Engineer: The target is ribosome hibernation promoting factor from Verrucomicrobiota: MKFILTTHNVTLTDAIEQHVLMRIEKLENIDRWLIDARVCLEKDHTGKSPEKSFKCSIRLGIRGRDLYAEDREADLYAAVDVAVKKIEQQLRQKHSRAKAKKKTVAARLKERVRTERG

The starting antibody Fv, with heavy (HC) and light (LC) chains each numbered sequentially, is: VH: EVQLVESGGGLVQPGGSLRLSCAASGFTGYIFVTNWVRQAPGKGLEWVGEIEYRSGSYTTHYAESVKGRFTISRDDSKNSLYLQMNSLKTEDTAVYYCARTLNYRFVLRGKDTNEAPWGQGTTVTVSS VL: DIVMTQTPLSLSVTPGQPASISCKSSQSLVGSPGITYLNWVLQKPGQSPQRLIYEVSKRDSGVPDRFSGSGSGTDFTLKISRVEAEDVGVYYCMQSLSPLTFGQGTKLEIK

Here is the predicted structure of the unmutated complex.
């Protein structure tokens, strides 16, 4: 998986980098077909909304339509955690739907074969 | 600003051992690969090996000419990496550099830069 | 291993004249998402190597604009629009898509 990290008004540190990398890498454990992860970290320079001053946005490139999530918090690490959780939930839902569809198709095929022969 | 400083070079007999150090200062970044590269007298640059952070741990890779004889390790508390060279041969005689590259799996954009410093080098001479 | 081939291996240039160095890779250096991992490195006499250009054409901080890189896929060129005395040294192309490999080097000298 290719990782693209963009920052706006955020000074990148070892701590921030490690925090983001460890969470994004765990997504590969859910889906081995990930193409890329585009993460953007932003700080609102106005100070007018301190509870929402940090934004993390994530676009996850997968086979088919990209997944997207964002979150705003007073703390950059919290914004990252919530944005990743939102992406993870979307990815798990995609896998649950695919697994259920495969099981349903197999069941319908088995029933049709039995009926046609029987 | 990131700087790399090598040390530990010297004169050693064939079959001997030597440990090189590469001390880093400044932002080191987990998305970077640290490489050992050597240059024999009058010759070009030759990659020796690398250490990268991947999936929560460090992974190393080596050139075939040194595999099994050289080992790269890292001490995060000292922000340093090491090249342990065993069973040295005369053809290992070179200036050894450490150099940093952005891991190909990553693209860094924004105010922070893709710095790729090289150290000043440390000389290893393997001679009887 | 990705083999990097430079031409020429030696270049003698009159000050103020242009210089051009070619680099060819044994396989494409294009990675995902379309980034090309071709670098140019200069080693001045008595000094350690220093990167000049990354991603084919992006100059490092402090590199004069008389240096330009171009190319795609497997064929790359470093150009110096007007060579100066401080430009002497050995130029290497280097790929960073996989474990590093280098061209043979091109020694640039002043006539």
């Amino acid at each position: 998986m290719k990782f693209i990290l963009t920052t706006h008004n955020v000074t990148l540190t070892d701590a921030i980098e490690q925090h983001v990398l460890m969470r994004i890498e765990k997504l590969e454990n859910i889906d081995r077909w990930l193409i890329d992860a585009r993460v953007c970290l932003e700080k609102d320079h106005t100070g007018k909304s301190p509870e929402k001053s940090f934004k993390c946005s994530i676009r996850l490139g997968i086979r088919g339509r990209d997944l997207y999530a964002e979150d705003r918090e007073a703390d950059l690490y919290a914004a990252v955690d919530v944005a990743v959780k939102k992406i993870e939930q979307q990815l798990r839902q995609k896998h649950s739907r695919a697994k259920a569809k495969k099981k349903t198709v197999a069941a319908r095929l088995k029933e049709r074969v039995r009926t046609e022969r029987g | 600003e990131v700087q790399l400083v090598e040390s530990g070079g010297g004169l050693v007999q064939p079959g001997g051992s030597l440990r090189l150090s590469c001390a880093a200062s400044g932002f080191t970044g987990y998305i970077f690969v640290t490489n050992w590269v050597r240059q024999a007298p009058g010759k070009g640059l030759e990659w020796v090996g690398e250490i990268e952070y991947r999936s929560g741990s460090y992974t190393t890779h080596y050139a075939e000419s040194v595999k099994g004889r050289f080992t790269i390790s890292r001490d995060d508390s000292k922000n340093s990496l090491y090249l342990q060279m065993n069973s040295l041969k005369t053809e290992d005689t070179a200036v050894y550099y450490c150099a940093r590259t952005l891991n190909y799996r990553f693209v860094l954009r924004g105010k922070d830069t893709n710095e790729a410093p090289w150290g000043q080098g440390t000389t290893v001479t393997v001679s009887s | 291993d990705i083999v990097m081939t430079q031409t020429p291996l030696s270049l003698s240039v009159t000050p103020g004249q242009p210089a051009s160095i070619s680099c060819k890779s044994s396989q494409s250096l294009v990675g995902s998402p379309g980034i090309t991992y071709l670098n140019w490195v200069l080693q001045k006499p008595g000094q350690s190597p220093q990167r000049l250009i990354y991603e084919v054409s992006k100059r490092d901080s402090g590199v004069p604009d008389r240096f330009s890189g171009s190319g795609s896929g497997t064929d790359f060129t470093l150009k110096i629009s007007r060579v100066e005395a401080e430009d002497v040294g050995v130029y290497y192309c280097m790929q960073s898509l996989s474990p590093l490999t280098f061209g043979q080097g091109t020694k640039l000298e002043i006539k």

Analyst: All structures and binding effects here are computed rather than measured.

Engineer: What happens when the first candidate combines HC I31K and HC K111L?

Analyst: Predicted affinity falls sharply, so the start remains the working design. HC I31, in CDR-H1, rests against target E17 and L21, while HC K111, in CDR-H3, only grazes target T7. The candidate has no reliable pose. A charged lysine may suit the nonpolar L21 poorly, but either swap could be responsible.

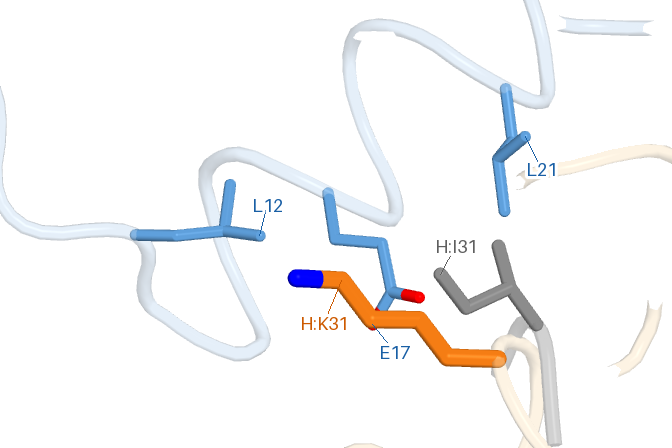
HC I31K is laid onto the earlier pose, with the old side chain gray, the new one orange and target L12, E17 and L21 blue. Only one of the repeated predictions is pictured each time, with dashes for its possible hydrogen bonds; only those that persist from model to model count as bonds in the text.

Engineer: What about HC K111D with LC G31D?

Analyst: Predicted affinity is much higher, and both swaps enter the working design. Where lysine hardly reached, HC D111 pairs its backbone with target T7, lies against T7 and H8, and hydrogen-bonds to the backbone of N9 and V10. Aspartate is well suited to accepting bonds from backbone NH groups. LC position 31, in CDR-L1, goes from no steady contact to brushing target K2, and HC T28 gains hydrogen bonds to target D14. The contacts point toward HC D111, though neither swap is isolated.

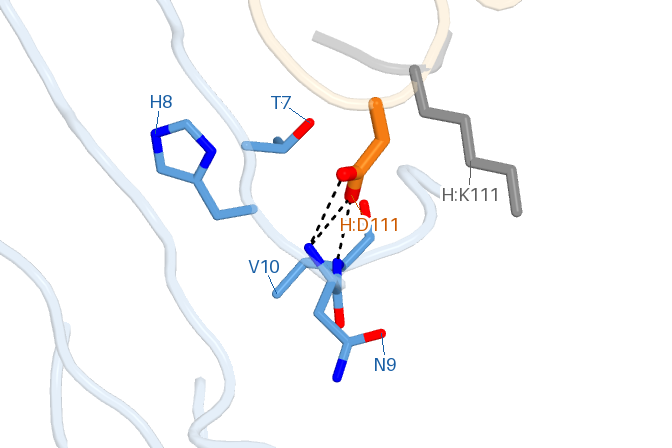
HC K111D is shown with target T7, H8, N9 and V10.

Engineer: How does HC G110H fare?

Analyst: It is expected to be a far weaker binder and is dropped. The glycine lightly touches target T6 and T7, and with histidine no dependable pose emerges. The loop may need glycine's small size or backbone freedom beside this target strand.

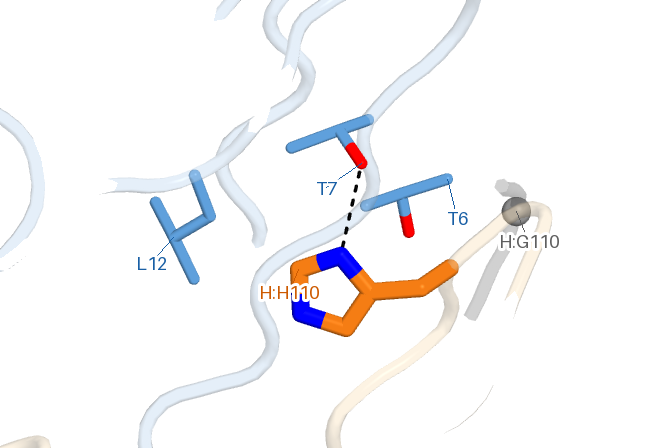
HC G110H appears beside target T6, T7 and L12.

Engineer: And LC P33Y?

Analyst: Predicted affinity rises, and the swap is kept. The CDR-L1 proline has no consistent target contact. Tyrosine reaches target K2 and D36, hydrogen-bonding to D36 and the backbone of I35. The gain plausibly comes from giving this position a side chain that meets the target's strands.

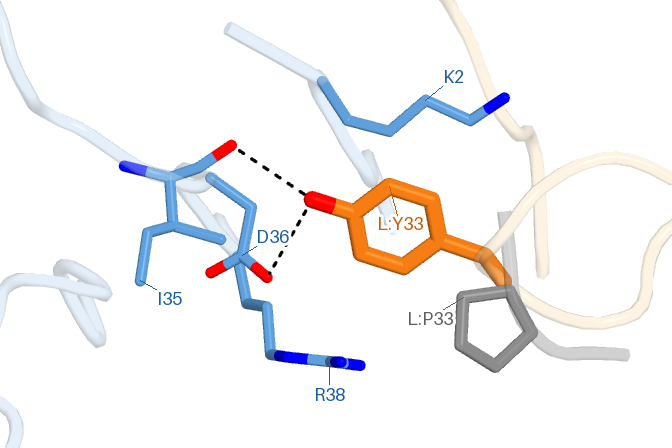
LC P33Y is drawn with target K2, I35, D36 and R38.

Engineer: What does HC Y104P do?

Analyst: It gives higher predicted affinity and joins the working design. Both residues make the same backbone hydrogen bond to target K2, so the local contact does not explain the gain. Elsewhere, HC R105 gains a salt bridge to target E25, and HC F27 settles against target D14. Proline restricts the backbone and may hold CDR-H3 in a useful shape.

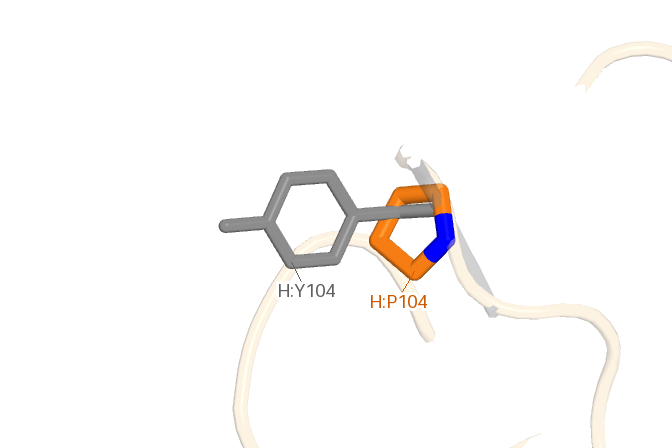
HC Y104P is shown with no target residue near enough to draw.

Engineer: Suppose HC G29S comes with LC D31N.

Analyst: Predicted affinity is lower, so neither is kept. HC position 29 trades a backbone hydrogen bond to target D14 for a serine bond to E17. LC D31 forms a salt bridge with target K2 in the working design, whereas neutral asparagine holds no steady contact. HC P104 also loses its bond to K2, among other rearrangements. A looser hold on that lysine could explain the result, but so could replacing the glycine.

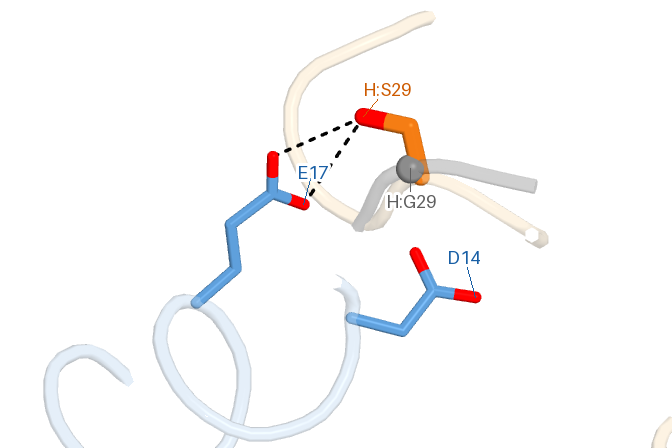
HC G29S appears with target D14 and E17.

Engineer: How about HC D112A?

Analyst: This candidate is expected to be a stronger binder and becomes the working design. The aspartate lies against target L12, while alanine instead makes a backbone hydrogen bond to target T7. A small, uncharged side chain may let this end of CDR-H3 settle against the strand, and it also removes a charge next to HC D111.

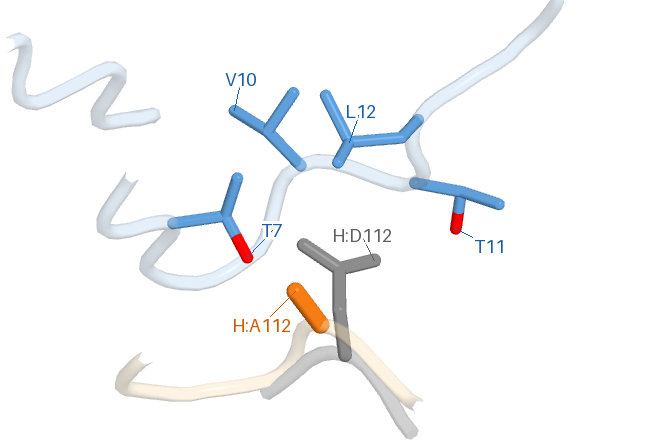
HC D112A is shown among target T7, V10, T11 and L12.

Engineer: What comes of HC V107T?

Analyst: Predicted affinity falls steeply, and valine stays. Both residues pair their backbone with target F3 and L5 and rest on I4. However, the pose shifts, and HC F27, T28 and G29 lose contacts with target D14, although new contacts form elsewhere. Threonine has nearly valine's shape with a hydroxyl replacing a methyl, which suggests that polarity is unwelcome against target I4.

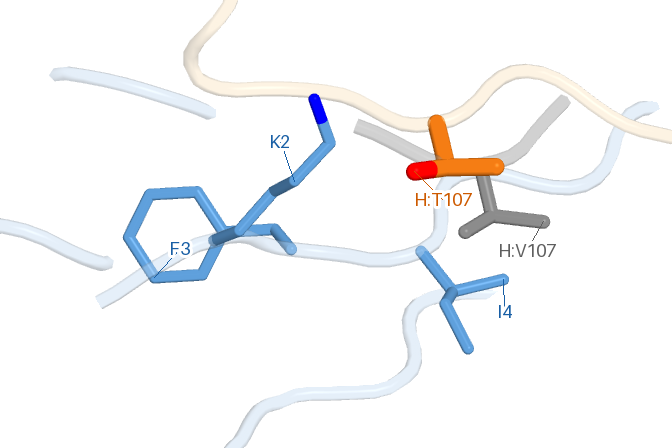
HC V107T is drawn with target K2, F3 and I4.

Engineer: And HC S55Y, in CDR-H2?

Analyst: Predicted affinity is about the same, so the working design stands. Serine only skims target E25. Tyrosine lies against E25 and E28 and hydrogen-bonds to both, using its backbone for E25. These added polar contacts may merely replace ones with water.

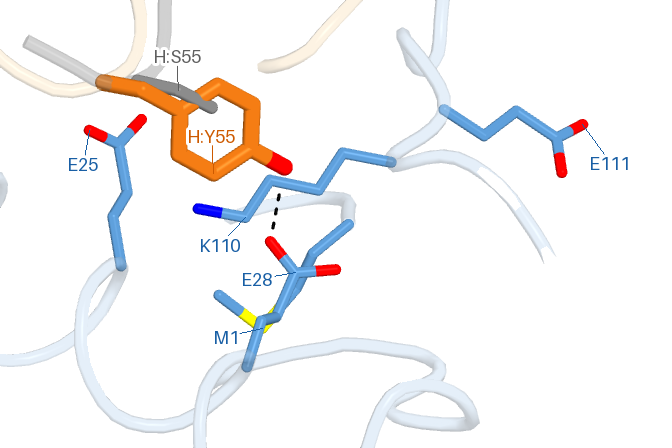
HC S55Y appears with target M1, E25, E28, K110 and E111.

Engineer: What is the outcome for HC L108F?

Analyst: Predicted affinity is far lower, and leucine is retained. Either side chain sits against target L5, but with phenylalanine, HC Y30 no longer rests on target D14 and E17. The bigger, stiffer ring may fit poorly here and disturb how CDR-H1 meets the helix.

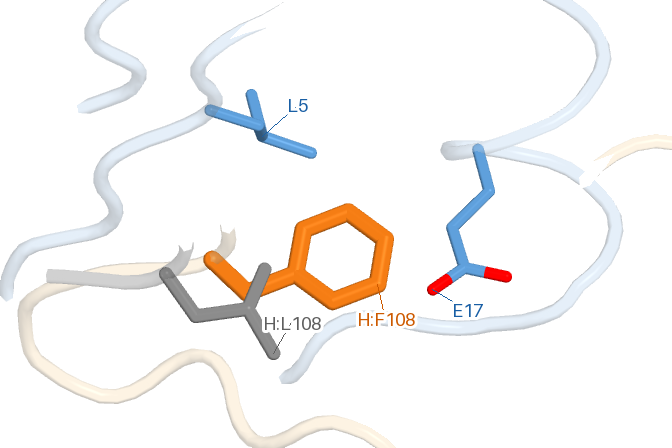
HC L108F is shown with target L5 and E17.

Engineer: How does HC V107E compare with the working design?

Analyst: It is expected to be a much weaker binder and is set aside. Glutamate keeps valine's contacts with target F3, I4 and L5 and adds a salt bridge to K2. Yet the pose moves again, and the same CDR-H1 contacts with target D14 disappear. The salt bridge apparently cannot repay the cost of a charge beside the hydrophobic I4.

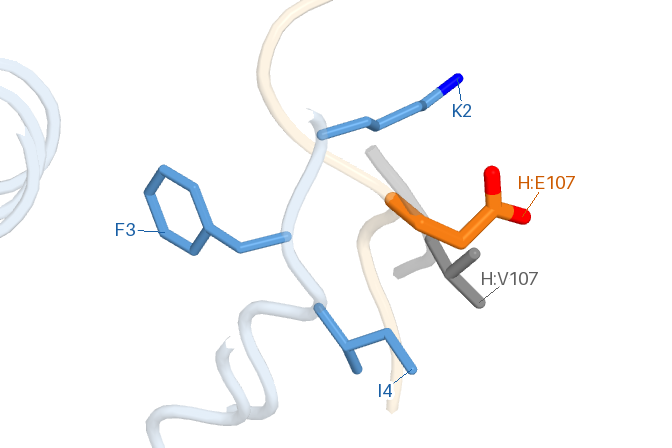
HC V107E appears beside target K2, F3 and I4.

Engineer: What about LC Y33V?

Analyst: Predicted affinity holds roughly level, and tyrosine stays. Valine keeps the contact with target K2 but gives up both the packing and the hydrogen bond with D36. That bond therefore looks dispensable. What tyrosine and valine share, and proline lacked, is contact with K2.

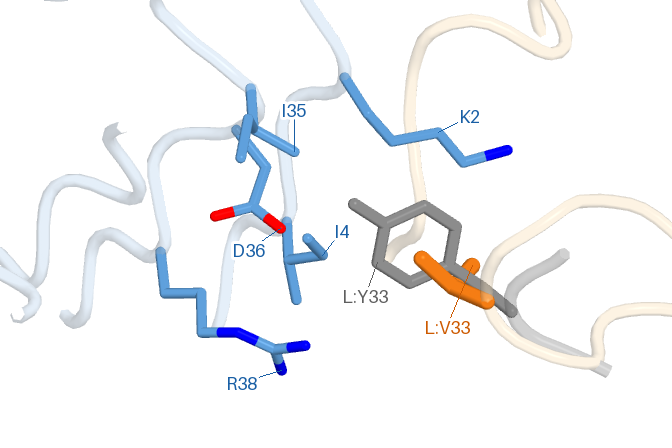
LC Y33V is drawn with target K2, I4, I35, D36 and R38.

Engineer: What if HC F27R is paired with HC S55R?

Analyst: There is little change in predicted affinity, and neither is adopted. HC F27 spreads over target L12, T13, D14 and E17. Arginine there still touches L12, bonds to its backbone and forms a salt bridge with E17. HC R55 engages target E25 more fully than serine and makes a salt bridge to E28. Matching these acidic residues brings no net gain, though the swaps could be offsetting each other.

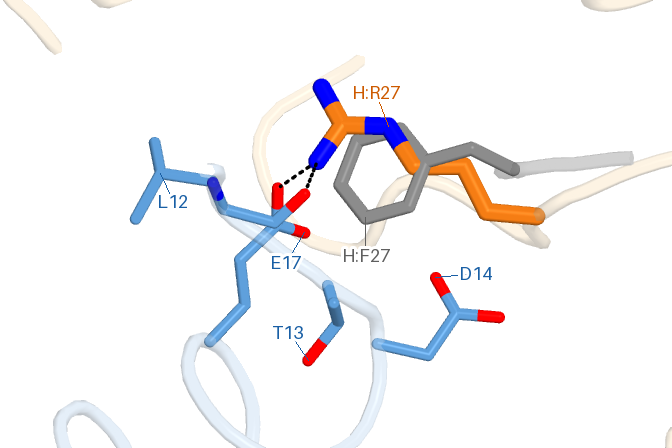
HC F27R is shown with target L12, T13, D14 and E17.

Engineer: And HC V107A?

Analyst: Predicted affinity falls a long way, so valine remains. Its contacts with target F3, I4 and L5 give way to a pose too uncertain to interpret. Alanine is nonpolar but lacks valine's two branching methyl groups. Taken with threonine and glutamate, this suggests the position needs both hydrophobic character and enough bulk to cover I4.

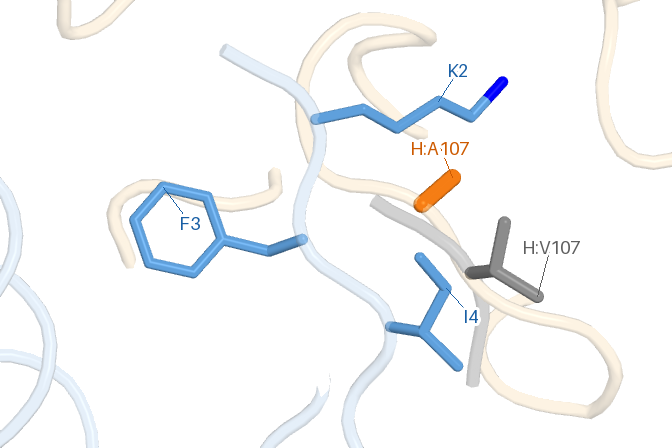
HC V107A is laid onto the earlier pose beside target K2, F3 and I4.

Engineer: How do HC Y30K and HC G110T do together?

Analyst: The candidate is expected to be a weaker binder and is not carried forward. Lysine keeps tyrosine's backbone bond to target E17, but exchanges its other contacts with D14, E17 and Q18 for one with L21. HC T110 hydrogen-bonds to target T7, which glycine only brushes, while neighbouring HC D111 loses its backbone pairing and packing with T7. The salt bridge from HC R105 to target E25 goes too. A side chain at HC 110 may disrupt the loop, as histidine suggested, but the two effects cannot be separated.

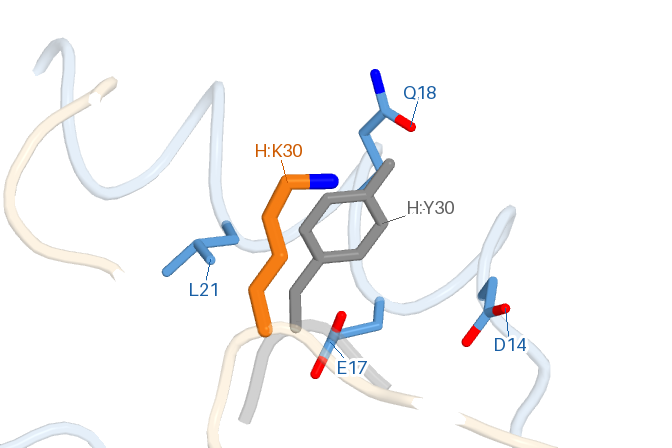
HC Y30K appears with target D14, E17, Q18 and L21.

Engineer: What does HC Y30N do alone?

Analyst: It leaves predicted affinity essentially unchanged, and tyrosine is retained. Asparagine loses the ring's contacts along target D14, E17 and Q18, including the hydrogen bond to Q18, but preserves the backbone bond to E17. The backbone may matter more here than the side chain.

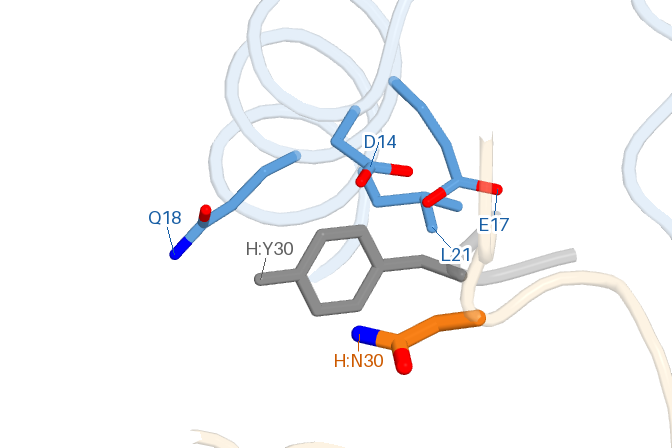
HC Y30N is drawn beside target D14, E17, Q18 and L21.

Engineer: And HC T28L with HC Y30F?

Analyst: Predicted affinity hardly moves, so the working design stays. Leucine loses threonine's hydrogen bond to target D14 and scarcely reaches that residue. Phenylalanine keeps tyrosine's packing and backbone bond, but without the hydroxyl it makes no bond to target Q18. Neither side-chain hydrogen bond appears essential.

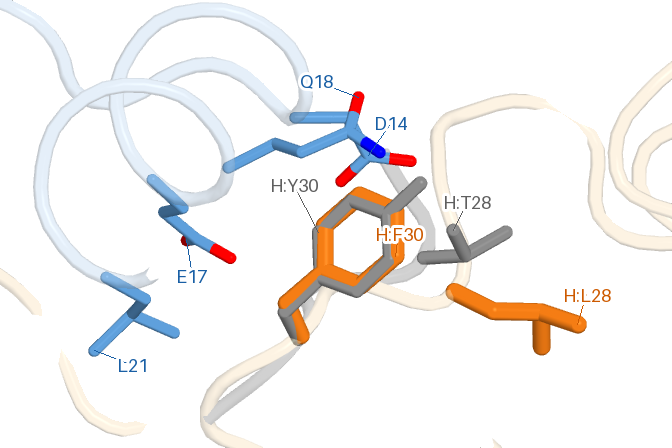
HC Y30F and HC T28L are shown with target D14, E17, Q18 and L21.

Engineer: Which candidate is best overall?

Analyst: The one carrying HC Y104P, K111D and D112A with LC G31D and P33Y. Its predicted affinity is far higher than the start's, and its interface is modelled with confidence. Its sequence is: VH: EVQLVESGGGLVQPGGSLRLSCAASGFTGYIFVTNWVRQAPGKGLEWVGEIEYRSGSYTTHYAESVKGRFTISRDDSKNSLYLQMNSLKTEDTAVYYCARTLNPRFVLRGDATNEAPWGQGTTVTVSS VL: DIVMTQTPLSLSVTPGQPASISCKSSQSLVDSYGITYLNWVLQKPGQSPQRLIYEVSKRDSGVPDRFSGSGSGTDFTLKISRVEAEDVGVYYCMQSLSPLTFGQGTKLEIK

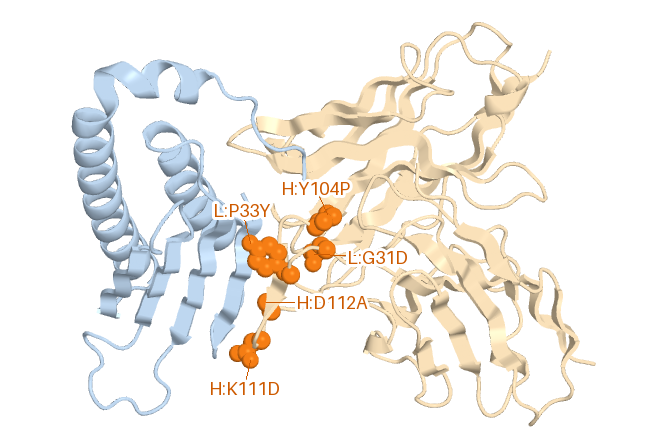
The whole final complex shows the target in pale blue and the binder in pale orange, with side chains that differ from the start as orange spheres.

Engineer: So what does this target want from a binder?

Analyst: The predictions favor a CDR-H3 that runs alongside the target's first strand, with HC R105, V107, R109 and D111 pairing backbone to backbone with target F3, L5 and T7. Side-chain fit matters even where those bonds survive: valine is preferred at HC 107 against target I4, and leucine at HC 108 against L5. Around them, the favored residues are proline at HC 104, glycine at 110 and alanine at 112. They also favor the aspartates at HC 111 and LC 31, which arrive together and meet the backbone near target N9 and the charge of target K2, respectively. At LC 33, either tyrosine or valine supplies contact with K2.

CDR-H1 covers the target helix around D14 and E17 and accepts several side chains, though the candidates that shift the pose and lose D14 contacts have much lower predicted affinity. Extra contacts from HC 55 bring no evident benefit. Above all, the predictions argue against a polar, charged or undersized residue at HC 107, a bulky ring at HC 108, and replacing the glycine at HC 110.